Q: The target is a SigE family RNA polymerase sigma factor from Jiangella, with this sequence: MPPFEDWAHAAGPSLRRVAGLLCDHAADADDLVQETLVKVYLRWSRISRLDNPDAYVRAMLANQHVSMRRSQSRDRRGRRWPGAPAEVSHGEPAVVERSALADALAGLGARQRAVVVLRYYCDLSDEQIADALGCSQRTVRSQASRALARLRTTAAAEELG

The starting design is an 83-residue minibinder: MSAAEKLAKALEELIENFKKAEKEGNEKRQYVVLNLIIGILKKEKNLSEELRKEAREVIEEFIKKYPDTEEGKWIAKYAKRLD

This is the structural model for those sequences.
């Protein structure tokens, strides 16, 4: 079982990539990863002993994402789930940030995007996703289906255009 | 034990971990620890002035030591968000 620092260093890039897929803005993604890692650090003795620490941390990341969006919504009154403006930090500025995947995901609603990212990038079970997002497993499955249908339509539209 | 007390204790521990990583020449561990330190400073406002000052000192030391690395540039940018 590695010390937290070694684990966090190895896991950091993957967590930042997932956060970048969840969030509209780099600063929000940076804050998401940072706040999640503080929570992991505080619980590391317990988390490191779990059967699947990586999945647990990804669920924590998703839960933190939902929490941050609720806070931002209260500050902005009536916003759905967009990322609120934050101080910009570009820890990964040289990444080709507008990857085709990122562009396709940006067209999804916030819940659909979270479900797709958590299910297919993070390999979370529908139960884990439901718990993290505060919805039913049935909702997770329907959101995934709708998201996949939309992603296929976007690819087909580009092919025709 | 309050959330603020837990974060203060974690911050003290992280500063010691930074100093240990610094003595070992382990830039990567220094970098990870500093991201956590900055995260705590952003989140908890009720830290003692002494602890806040010590945390900022280790941040500044890293920035001065690694000014041209991606890690150093990131820490410098991220630390400015404390203001």

How does it sit on the target?

A: It has no reliably predicted placement, so none of its contacts can be trusted. All the structures and binding effects here come from computation rather than measurement.

Q: Does E13→K, in the binder's first helix, favour or disfavour binding?

A: It is predicted to disfavour binding. The charge flips from negative to positive, but neither version docks convincingly, so no contact explains the drop.

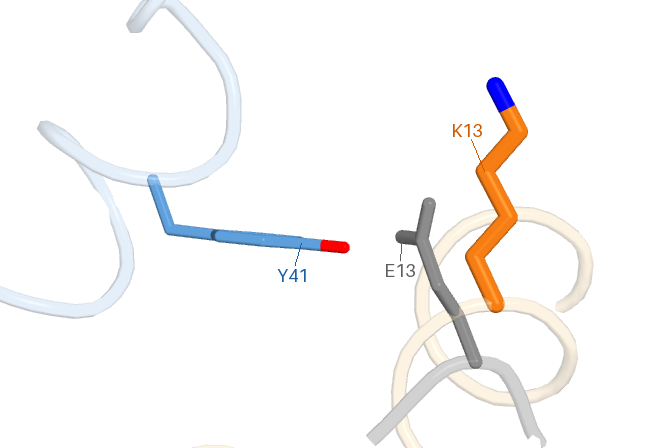
E13→K near target Y41, with the old side chain gray, the new one orange and target residues blue. In every panel, a dashed line is a polar contact in that particular model; the discussion ignores those that don't recur across predictions.

Q: Assume Y31→W is introduced in the binder's second helix. Is binding predicted to drop?

A: Yes, it's predicted to drop. Tryptophan is a larger aromatic residue and lacks tyrosine's hydroxyl. With no dependable pose, it is unclear which difference matters.

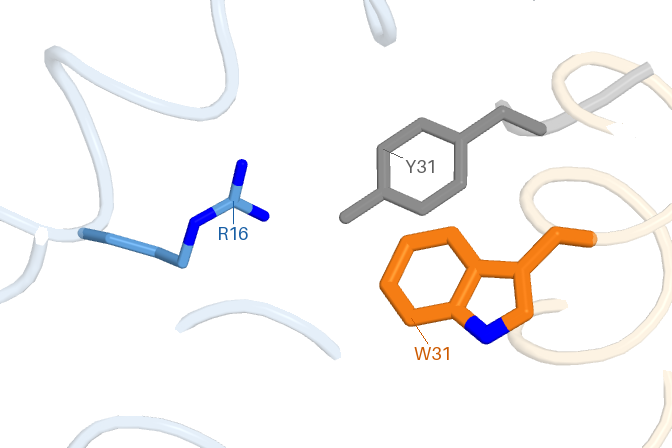
Y31→W, shown with target R16.

Q: Does K28→E, also in the second helix, leave binding intact?

A: Yes, predicted binding is essentially untouched. Reversing this charge leaves the placement uncertain, and the starting design remains the running best.

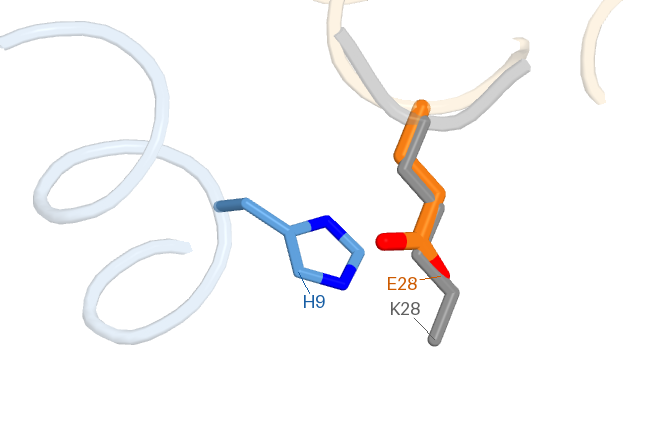
K28→E, shown with target H9.

Q: Might the L36→D variant be expected to bind more poorly?

A: Yes, poorer binding is expected. A hydrophobic side chain in the second helix becomes short and charged. That could cost packing or helix stability, though there are no reliable contacts to confirm it.

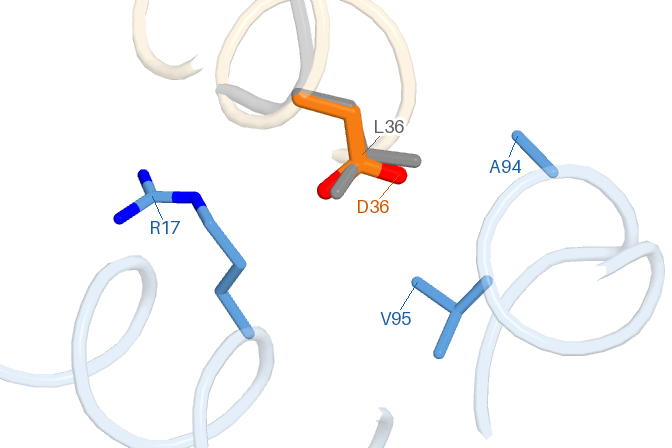
L36→D with target R17, A94 and V95, the old binder laid onto the new pose.

Q: How does binding shift, if at all, with A10→Y in the first helix?

A: The prediction shifts downward. A bulky ring may be hard to fit where a methyl group sits, but that is a guess, since neither version finds a definite site.

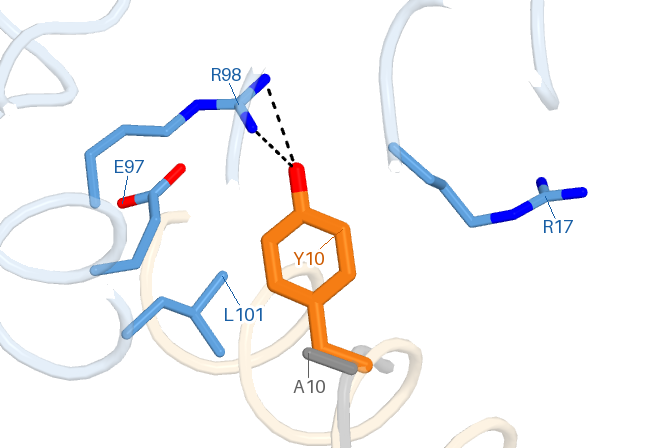
A10→Y with target R17, E97, R98 and L101, the old binder laid onto the new pose.

Q: Does E13→I favour or disfavour binding?

A: It disfavours binding in the model, and the pose stays unresolved. Since lysine and isoleucine both fare worse, glutamate itself may offer something useful.

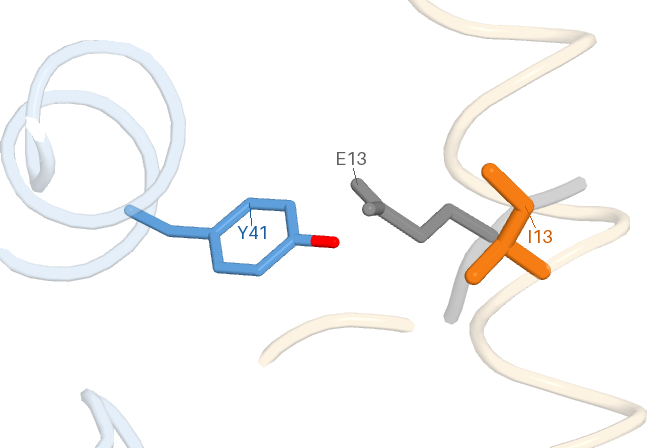
E13→I, shown with target Y41.

Q: Suppose the second helix carries N35→L. Is binding predicted to drop?

A: No, it's predicted to stay level. Exchanging a polar amide for a hydrophobic group of similar size produces no clear docking, and the mutation is not kept.

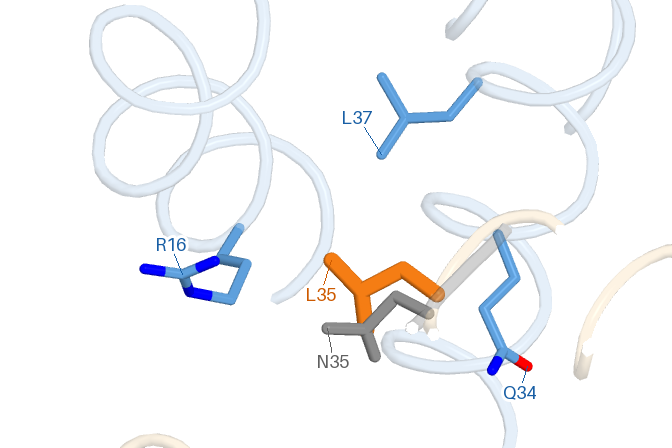
N35→L, shown with target R16, Q34 and L37.

Q: Does R29→P, in the same helix, leave binding intact?

A: Yes, computed binding is about the same. Proline removes a positive charge and can strain a helix, but a tie between uncertain poses says little about tolerance. The starting design is still the running best.

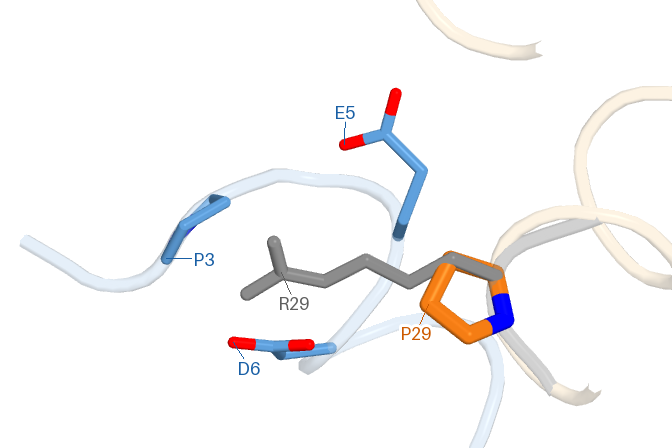
R29→P, shown with target P3, E5 and D6.

Q: Might E71→Y, in the fourth helix, be expected to weaken binding?

A: No; this variant should bind better. The binder now takes a credible pose, with its Y71 hydrogen-bonding to target H9. Tyrosine may supply an anchor while removing a negative charge from a binder facing an acidic site. This becomes the running best.

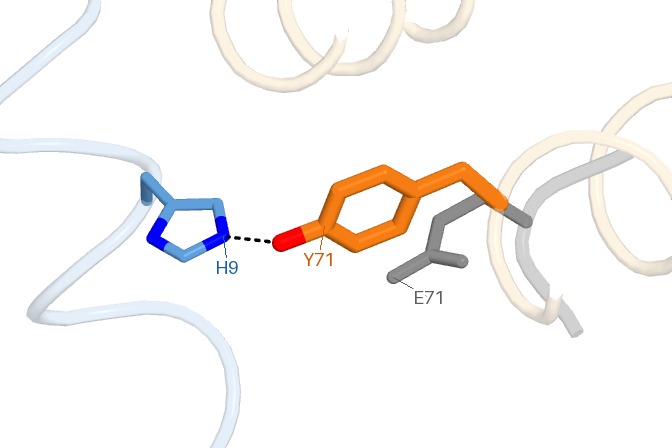
E71→Y, shown with target H9.

Q: With that carried forward, how does binding shift, if at all, with E13→L?

A: It shifts sharply downward in the prediction. In the running best, binder E13 hydrogen-bonds to target Y41. Leucine's side chain cannot make that bond, and the variant loses its defined placement, suggesting that the bond helps hold the first helix in position.

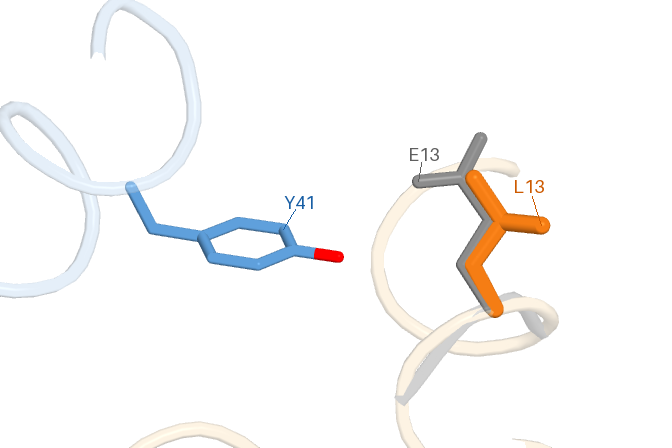
E13→L with target Y41, the variant laid onto the earlier design's pose.

Q: Does N17→D, one turn along that helix, favour or disfavour binding?

A: It is predicted to disfavour binding strongly. Binder N17 only grazes target E5 and Y41, yet with aspartate the docking becomes uncertain. The shape hardly changes, so repulsion from target E5 is a plausible cause.

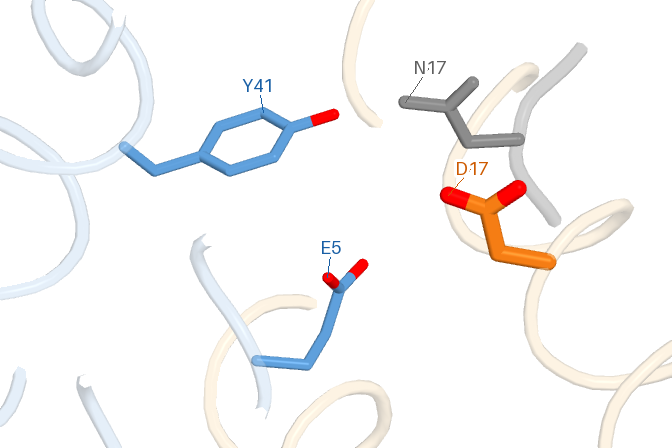
N17→D, shown with target E5 and Y41.

Q: Assume A21→H is introduced, further along the first helix. Is binding predicted to drop?

A: No, it's predicted to rise greatly. Binder A21 has no consistent contact with the target, whereas H21 hydrogen-bonds to target E5. Histidine appears to provide the reach and the donor group that this carboxylate can use. It joins E71→Y in the running best.

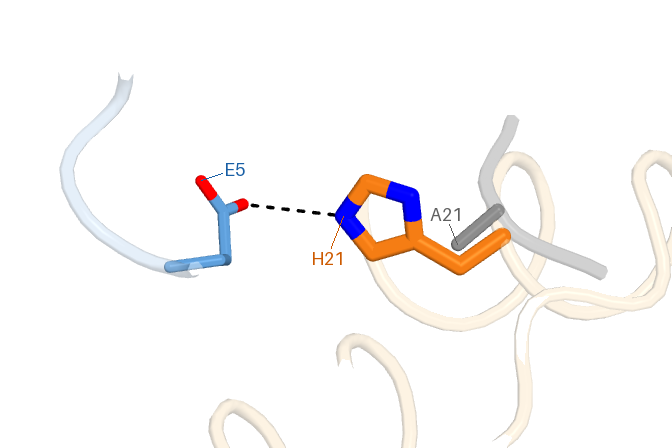
A21→H, shown with target E5.

Q: On this background, does E13→K leave binding intact?

A: No, it severely impairs predicted binding. The hydrogen bond from binder E13 to target Y41 gives way to a glancing contact. Glutamate can accept a hydrogen bond from the tyrosine hydroxyl and charged lysine cannot, which probably accounts for the loss.

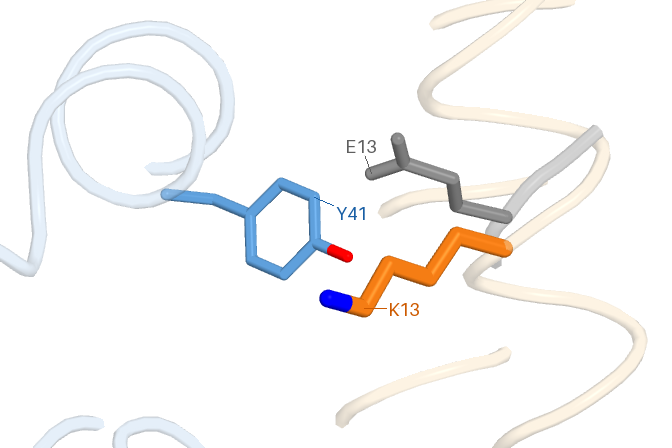
E13→K, shown with target Y41.

Q: Might the K28→S variant be expected to bind more poorly?

A: No; it should bind better. Serine rests against target H9, as lysine does, but contacts change elsewhere. Binder K42 gains a hydrogen bond to target Q34, and binder Y78 moves its packing from target Q34 to D30. Binder N35 and W74 stop packing against target Q34 and D30, respectively. The smaller residue may let the helices settle differently, though no single contact clearly explains the gain. This is the new running best.

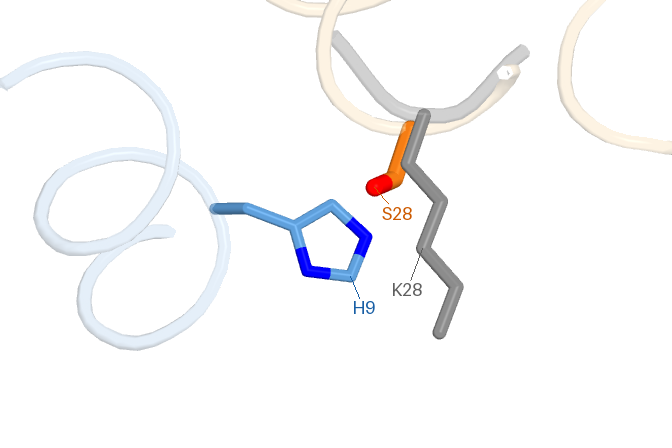
K28→S, shown with target H9.

Q: How does binding shift, if at all, with K42→N in the second helix?

A: It is predicted to fall steeply. Binder K42 forms a salt bridge with target D31 as well as its hydrogen bond to target Q34, while asparagine merely brushes Q34. It lacks the charge for the bridge and seems too short to keep the bond.

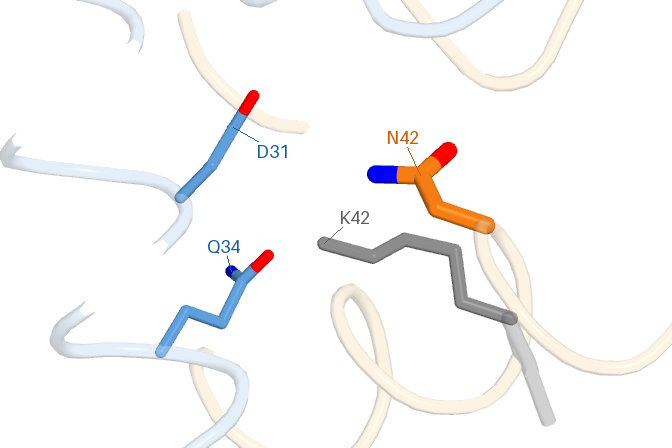
K42→N, shown with target D31 and Q34.

Q: Does R81→L, in the fourth helix, favour or disfavour binding?

A: It disfavours binding in the model. Binder R81 makes a salt bridge with target D31, whereas leucine has only a faint contact with the target's own W81. Binder Y78 also loses its packing against target D30. A positive charge probably helps hold this helix on the acidic patch.

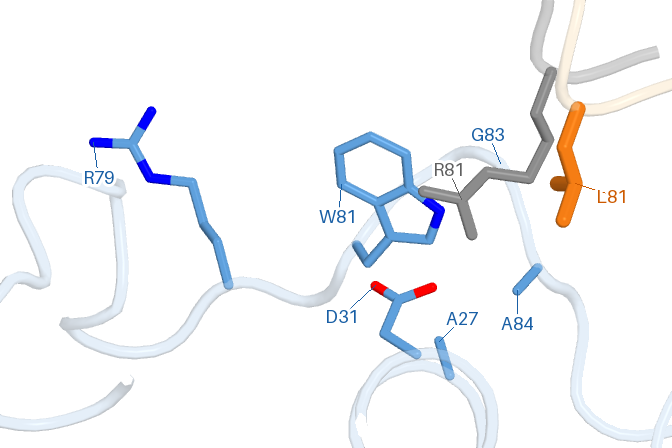
R81→L, shown with target A27, D31, R79, W81, G83 and A84.

Q: Suppose E13→W is introduced. Is binding predicted to drop?

A: Yes, it's predicted to drop a long way. Tryptophan lies against target Y41 and L42, replacing glutamate's hydrogen bond to Y41, and the pose moves. Binder N17 gains a hydrogen bond to target Y41, but binder A10 loses its packing there, and binder N35 and K42 lose their hydrogen bonds to target Q34. The large ring seems to gain local packing at the expense of the wider fit, and it is not kept.

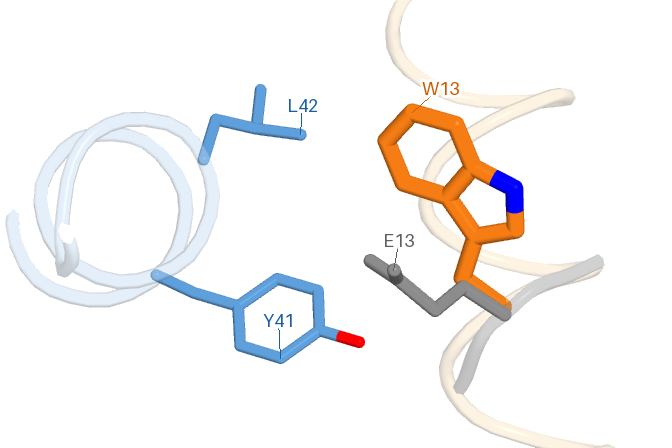
E13→W, shown with target Y41 and L42.

Q: Which design comes out best overall?

A: The one with A21→H + K28→S + E71→Y, which has a confidently modelled interface and is predicted to bind far better than the start. Its sequence is: MSAAEKLAKALEELIENFKKHEKEGNESRQYVVLNLIIGILKKEKNLSEELRKEAREVIEEFIKKYPDTEYGKWIAKYAKRLD

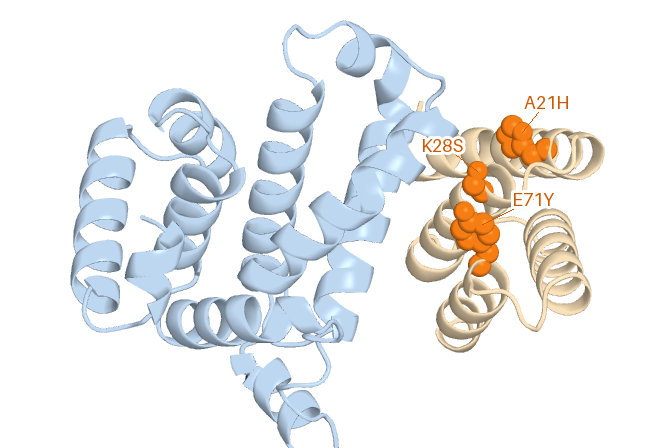
The whole final complex, with the target pale blue, the binder pale orange and the side chains that differ from the start as orange spheres.

Q: What does this target want from a binder?

A: The predictions favour a hydrophobic centre surrounded by well-matched polar groups. On the binder's second helix, V32, L36 and I40 together cover target F4, V38 and Y41, while binder A10 and L14 also lean on Y41. These roles come mainly from the final model, although aspartate at 36 and tyrosine at 10 are both disfavoured in the starting design.

Near the target's N-terminus, the predictions favour histidine at binder position 21 to bond with target E5, tyrosine at 71 to bond with target H9, and a small serine at 28 beside that same H9. Binder R29 adds a salt bridge to target D6.

The acidic patch at target D30 and D31 suits long, positive side chains. Binder K42 and R81 pair with D31, and binder K77 pairs with D30, where Y78 also packs. Nearby, binder N35 and K42 hydrogen-bond to target Q34.

Binder position 13 does best as glutamate, bonded to target Y41, with lysine, isoleucine, leucine and tryptophan all predicted to bind worse. The predictions also argue against an acid at binder position 17, close to target E5, and against giving up the long, charged side chains at binder positions 42 and 81.